Mutating a minibinder against an Aliarcobacter sensor histidine kinase

The starting design was a 63-residue minibinder modelled against an Aliarcobacter sensor histidine kinase, possibly just one domain of it. It lay with a short strand paired to a target strand and its first helix against a largely hydrophobic surface.

Target: MFKNNNIEIVCDIDKNIVLNSYLNELQQVILNILKNAKDALIENDIKSPYIKIEAKVDEKNIYLSITDNAGGIKTEPINKIFEAYFTTKPQSQGTGIGLYMSKMILEKSMKGKLFVENIEDKARFTIKL

Starting design: QKKKKKLKFKLFLLFRYIKYLFYFLFYLLNGGGGDSSSSEEASEIMEKFEEAREELLSNAVEV

In silico complex, binder last:
């Protein structure tokens, strides 16, 4: 396990959940969200950094949550983080797809939704499918 | 033509695969710089990544 950099990734996902979806596109979005969480955890020098991944299912939808303990999103209004060319990382060249692109992929290509919220001092991104 | 394809797959397997892929990419980008110990860690992560990838793909079905 790659634990020397102290970011623990915990998955709490029911093994029986099956999706009919676009695997490559979903993978891209999830990786981008994880990368943003990693960057925030490192930048803020979090001492026990973790990322928790959860899935919940209701009658019509599947909700995938990715929560980090990097101190929450300080941007106001919080949804500005999804705007094109939004960044707080002036030296992050070649960082892949931004949150804007992730939201576009989910909402325009996959008929899903991407939300963000602060829960206490944690940021939680939710993918609704 | 077929620019994106819909698959039937287990969500748990996707996230397990992504977890190891993320660890592998993070390791590469931040470089351990180490010698034998970093090489062994990278090899272990790669093995887990390949195992997770194979299980995900072998259980995925094109819709």
């Amino acid at each position: 396990m790659f634990k020397n950099n102290n970011i623990e990734i915990v998955c709490d996902i029911d093994k029986n959940i099956v999706l009919n979806s676009y695997l490559n596109e979903l993978q891209q979005v999830i990786l981008n969200i994880l990368k943003n969480a990693k960057d925030a955890l490192i930048e803020n020098d979090i001492k026990s950094p973790y990322i928790k991944i959860e899935a919940k299912v209701d009658e019509k939808n599947i909700y995938l949550s990715i929560t980090d303990n990097a101190g929450g999103i300080k941007t106001e209004p919080i949804n500005k983080i999804f705007e094109a060319y939004f960044t707080t990382k002036p030296q992050s060249q070649g960082t892949g797809i931004g949150l804007y692109m992730s939201k576009m992929i989910l909402e325009k290509s996959m008929k899903g939704k991407l939300f963000v919220e602060n829960i206490e001092d944690k940021a939680r991104f939710t993918i609704k499918l | 033509q077929k620019k994106k394809k819909k698959l039937k797959f287990k969500l748990f397997l996707l996230f397990r695969y992504i977890k190891y892929l993320f660890y592998f990419l993070f390791y590469l980008l931040n470089g351990g710089g180490g010698d034998s110990s970093s090489s062994e860690e990278a090899s272990e992560i790669m093995e887990k990544f390949e195992e997770a990838r194979e299980e995900l793909l072998s259980n995925a079905v094109e819709v």

Binder Leu7 and Phe9 formed backbone hydrogen bonds with target Ser21 and Leu19, while the first helix, from Leu11 to Tyr27, supplied most of the side-chain packing. All structures and binding outcomes here were computed, not measured. Each candidate was made by mutating the current lead, initially the starting design, and was compared with it.

The first candidate, K4L with L11W, came out level in the prediction. Binder Trp11 kept the backbone bond to target Ile17 and reached further, to target Leu19, Ile30, Ile53 and Ala55. Binder Phe15 meanwhile lost target Ile30 and Leu64, so the larger ring may only have redistributed the packing. Neither mutation was kept.

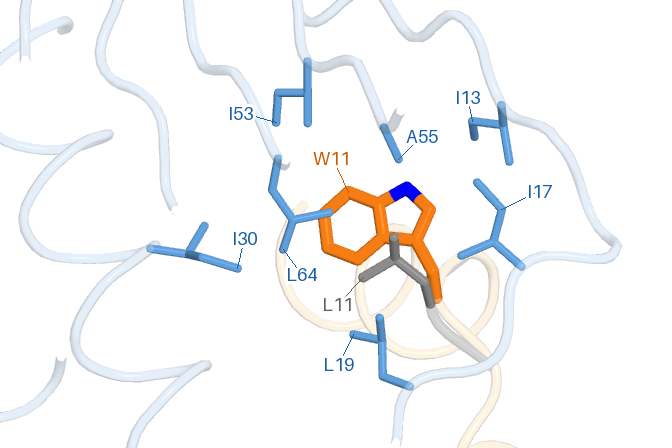
L11W is shown with the old side chain in gray, the new in orange and target residues, including Ile17, Ile30 and Leu64, in blue. The close-ups each come from a single predicted structure, whose polar contacts are dashed; the description keeps to bonds found in a majority of the models.

K4Y with Y23K made no appreciable difference to the calculation. Binder Tyr4 still lay against target Tyr22 and Glu25. Binder Lys23 gave up the tyrosine's packing on target Phe2 and Ile9 and its hydrogen bonds to the target backbone, which suggested those contacts were dispensable. The lead stood.

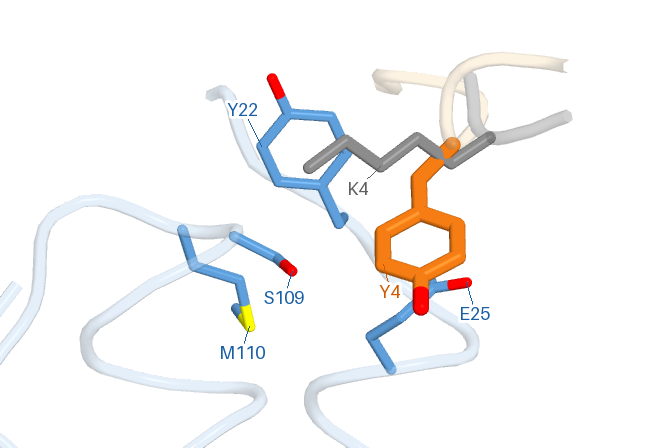
K4Y is shown with target Tyr22, Glu25, Ser109 and Met110.

K6Q with L14I came out behind in the prediction and was dropped. Binder Gln6 lost target Asn20, while Ile14 still touched target Leu23 and Leu26. Isoleucine branches close to the backbone and may have fitted this helical position less well, but the contacts did not single out either mutation.

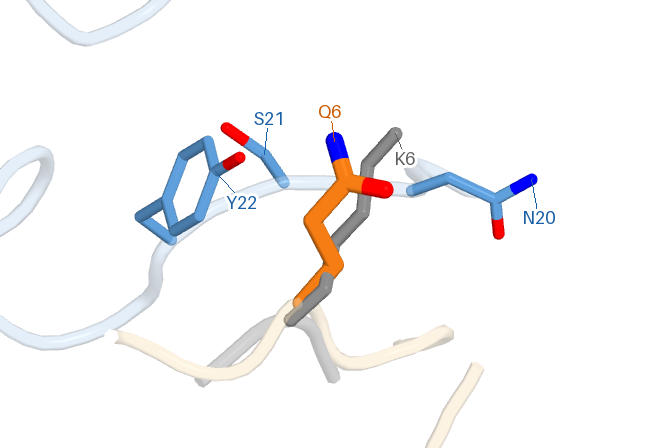
K6Q is shown with target Asn20, Ser21 and Tyr22.

The calculation strongly disfavored K8E with L14S. The binder shifted, its Glu8 left target Val18 and Asn20 to graze Tyr22, and its Ser14 had no lasting contact. Serine was probably too small and polar to cover target Leu23 and Leu26, although the charge reversal on the strand could also have mattered. Both were discarded.

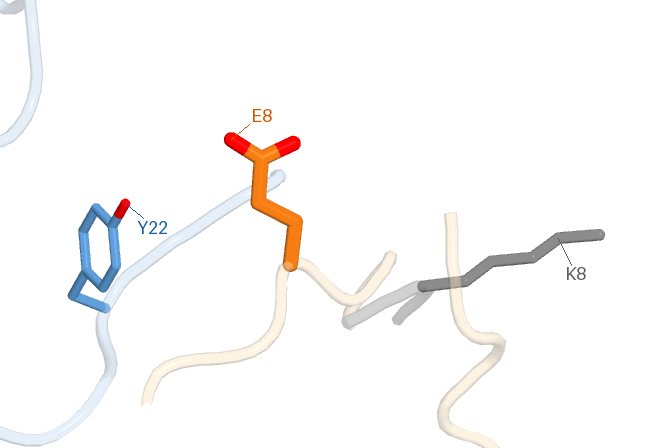
K8E is shown with target Tyr22, the old binder laid onto the new pose.

K6M with F26D finished even with the current lead. Binder Met6 preserved the lysine's contacts. At binder position 26, aspartate gave up packing on target Ile42 but formed a salt bridge with target Lys38 and hydrogen bonds with Asn4 and Asn5. This edge of the site evidently accepted a polar group, though the pair was not adopted.

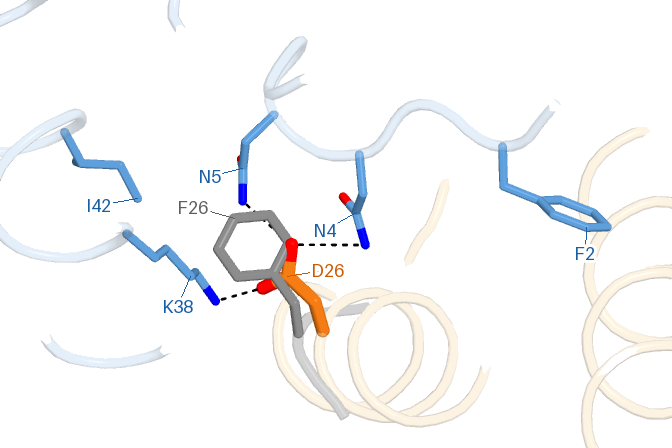
F26D is shown with target Asn4, Asn5, Lys38 and Ile42.

For Y23M with E41W, the prediction was essentially unchanged, and so was the lead. Both original binder residues had packed against target Phe2, and neither replacement held a contact. Once again, the design seemed to depend little on this end of the target chain.

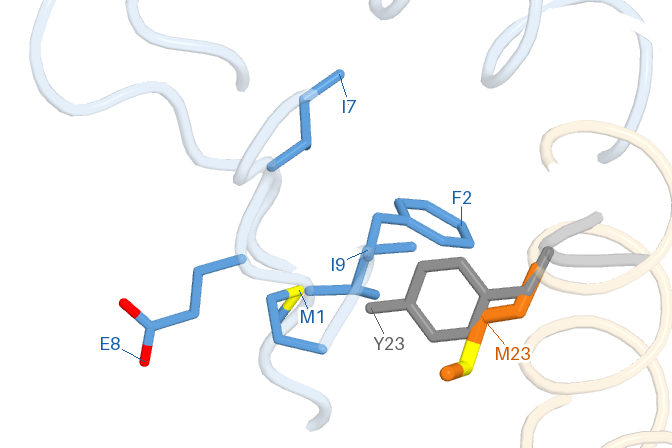
Y23M is shown with target Phe2, Ile7 and Ile9.

K4N with Y17H was neither favored nor disfavored, and was set aside. Binder Asn4 stayed against target Tyr22 and Glu25 without the lysine's hydrogen bond to the backbone of target Ser109. Binder His17 hydrogen-bonded to target Gln27, where tyrosine had simply packed.

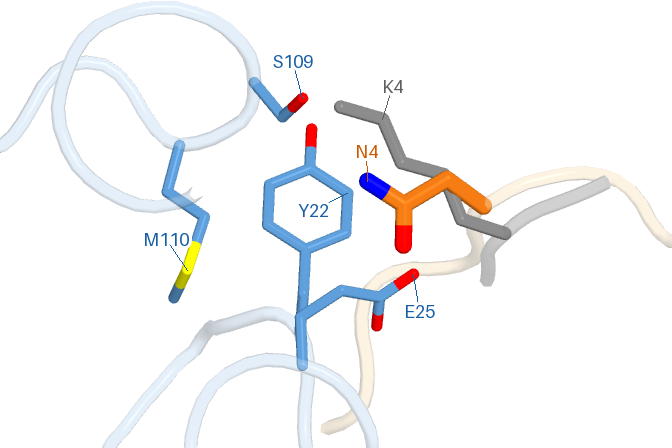
K4N is shown with target Tyr22, Glu25 and Ser109.

K3S with F15I came out ahead in the prediction, and both mutations entered the current lead. Binder position 3 had no regular target contact before or after. Binder Ile15 retained target Ile13, Ile53 and Leu64 but no longer reached Ile30. A compact aliphatic side chain may have suited this hydrophobic patch better than a rigid ring, although F15I was never tested alone.

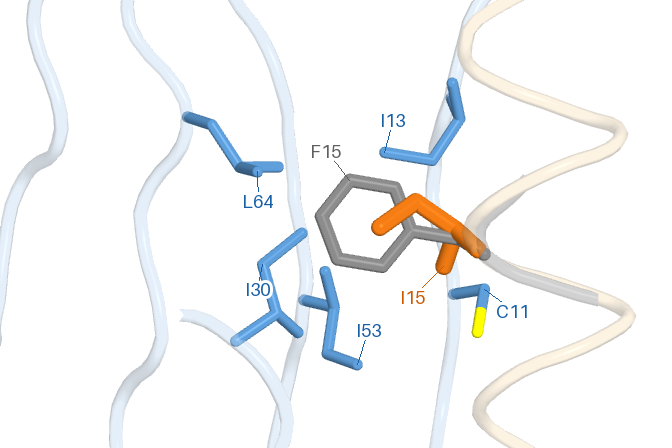
F15I is shown with target Ile13, Ile30, Ile53 and Leu64.

L14Y with F26Q was favored by the calculation and became the current lead. Binder Tyr14 kept the packing on target Leu23 and Leu26 and added hydrogen bonds to the backbone of target Leu23 and Gln27. Tyrosine can do both because its nonpolar ring ends in a hydroxyl. Binder Gln26 released target Ile42 and hydrogen-bonded to target Lys38. Either change, or both, could have produced the gain.

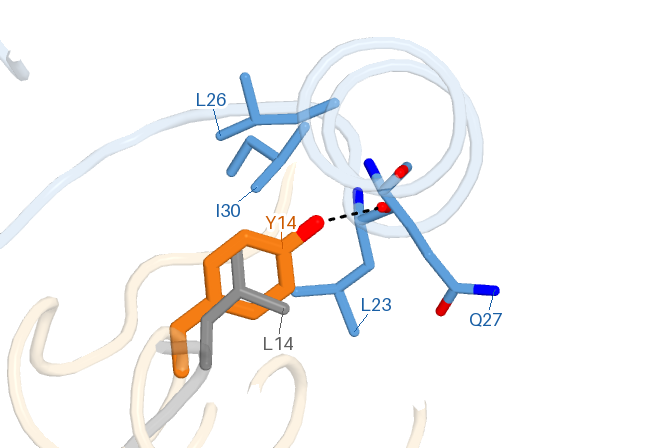
L14Y is shown with target Leu23, Leu26, Gln27 and Ile30.

Q26Y with L56V fell behind in the prediction and was not retained. Binder Tyr26 reached target Ile42 but lost the hydrogen bond to target Lys38. Binder position 56, in the second helix, held no target contact with either residue, so any effect there was presumably indirect, perhaps through the binder's own fold.

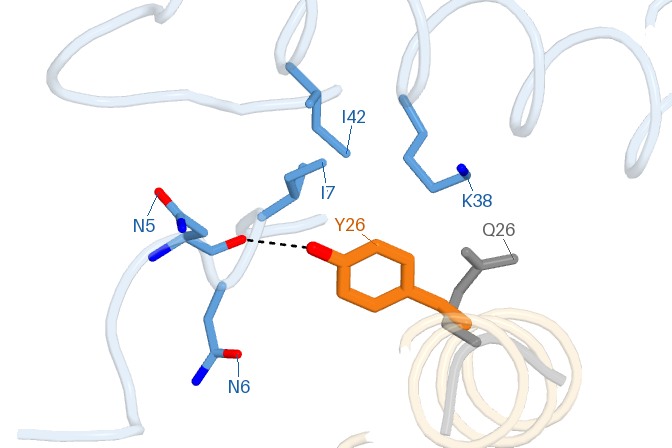
Q26Y is shown with target Lys38 and Ile42.

F12H with Q26Y tied with the current lead, which stayed in place. Binder His12 kept target Lys15 and added Ile13. Binder Tyr26 again lacked the bond to target Lys38, but now made one to target Asn5. Tyrosine was therefore not always costly here: either L56V had caused the previous setback or the new contacts compensated.

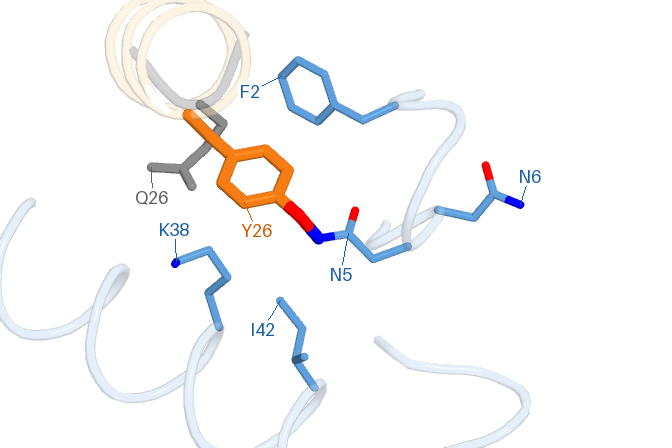
Q26Y is shown with target Asn5, Lys38 and Ile42.

K6F with F12H left the prediction about where it was, and neither was carried forward. Binder Phe6 lay on target Asn20, Ser21 and Tyr22, as lysine had, and His12 again added target Ile13. Like the earlier methionine, phenylalanine suggested that binder position 6 needed no positive charge.

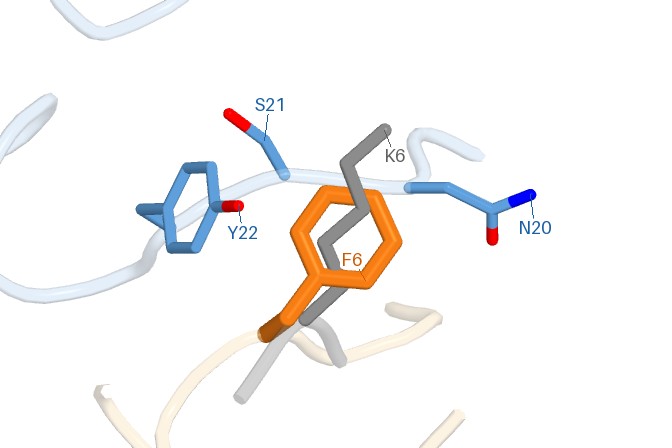
K6F is shown with target Asn20, Ser21 and Tyr22.

K4Y with K10W came out far behind and was rejected, as the calculation could not place the binder reliably. Binder Lys10 had only brushed target Lys15, Ile17 and Val18. Since K4Y had been tolerated in an earlier background, suspicion fell on the bulky tryptophan where the binder's strand meets its helix, but there were no dependable contacts to confirm this.

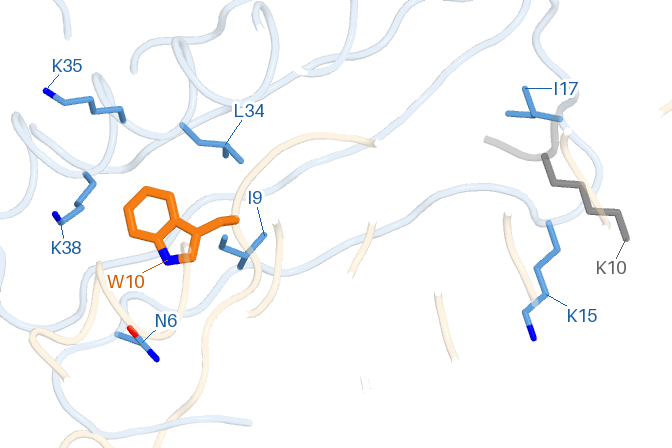
K10W is shown with target residues including Lys15 and Ile17, the variant laid onto the earlier design's pose.

With K6F and L29E, the calculation registered no real change. Binder Phe6 behaved as before, and Glu29 formed a salt bridge with target Lys35 where leucine had made no steady contact. Exposed salt bridges often yield little because water competes for both charges, which may have applied here. The lead was unchanged.

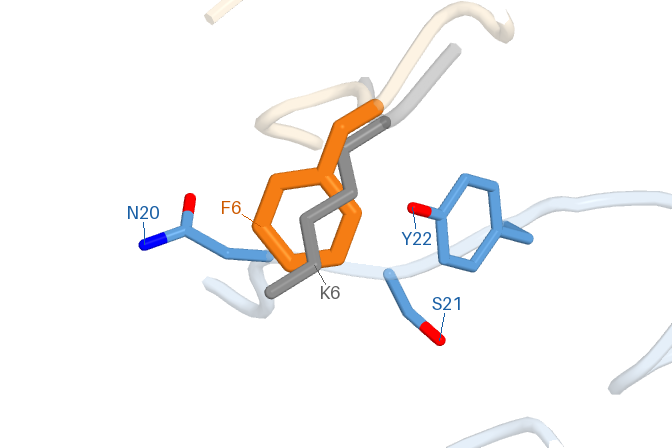
K6F is shown with target Asn20, Ser21 and Tyr22.

F9L with Y23F was disfavored by the calculation and abandoned. Binder Leu9 kept the backbone pairing with target Leu19 but lost packing on target Ser21. Binder Phe23, lacking a hydroxyl, lost the hydrogen bond to target Ile9. More drastic changes at position 23 had been tolerated, so the smaller side chain at position 9 seemed the likelier cause.

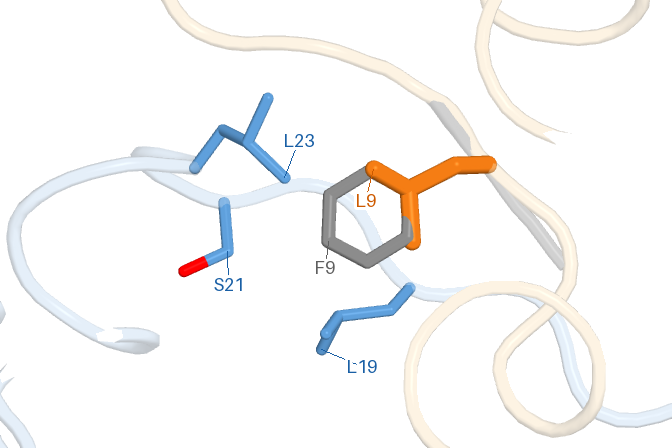
F9L is shown with target Leu19, Ser21 and Leu23.

N30L with E47K came out about even and was not taken up. Binder Leu30 just grazed target Asn4, and binder position 47 stayed clear of the target, so the interface had hardly changed.

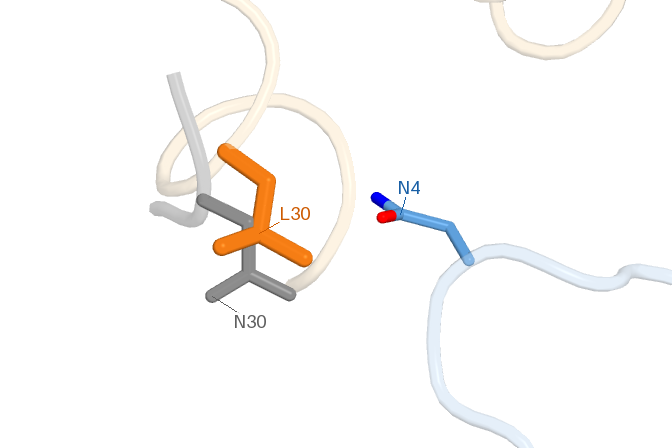
N30L is shown with target Asn4.

The best design overall carried K3S, L14Y, F15I and F26Q. It came out ahead of the starting design in the prediction, with a confidently modelled interface.

Final design: QKSKKKLKFKLFLYIRYIKYLFYFLQYLLNGGGGDSSSSEEASEIMEKFEEAREELLSNAVEV

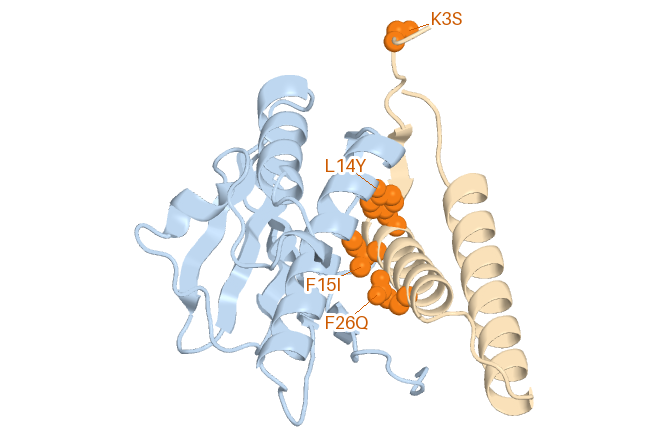
The whole final complex is shown with the target in pale blue, the binder in pale orange and side chains that differ from the start as orange spheres.

The predictions favor a binder that keeps its strand paired with target Leu19 and Ser21, with an aromatic residue at binder position 9. In the first helix, they favor tyrosine at 14 to pack on target Leu23 and Leu26 while bonding to the backbone, compact isoleucine at 15 against target Ile13, Ile53 and Leu64, and glutamine at 26 facing target Lys38. Binder Ile18, Leu21 and Phe22 covered the target helix from Gln27 to Lys38 but were never varied. Binder positions 4, 6, 12 and 23 appeared more forgiving, and added salt bridges at the edge brought no predicted gain.

The calculations argue against serine or isoleucine at binder position 14, glutamate at 8, leucine at 9 and tryptophan at 10. Because every mutation came with a partner, these preferences remain inferences about predicted binding.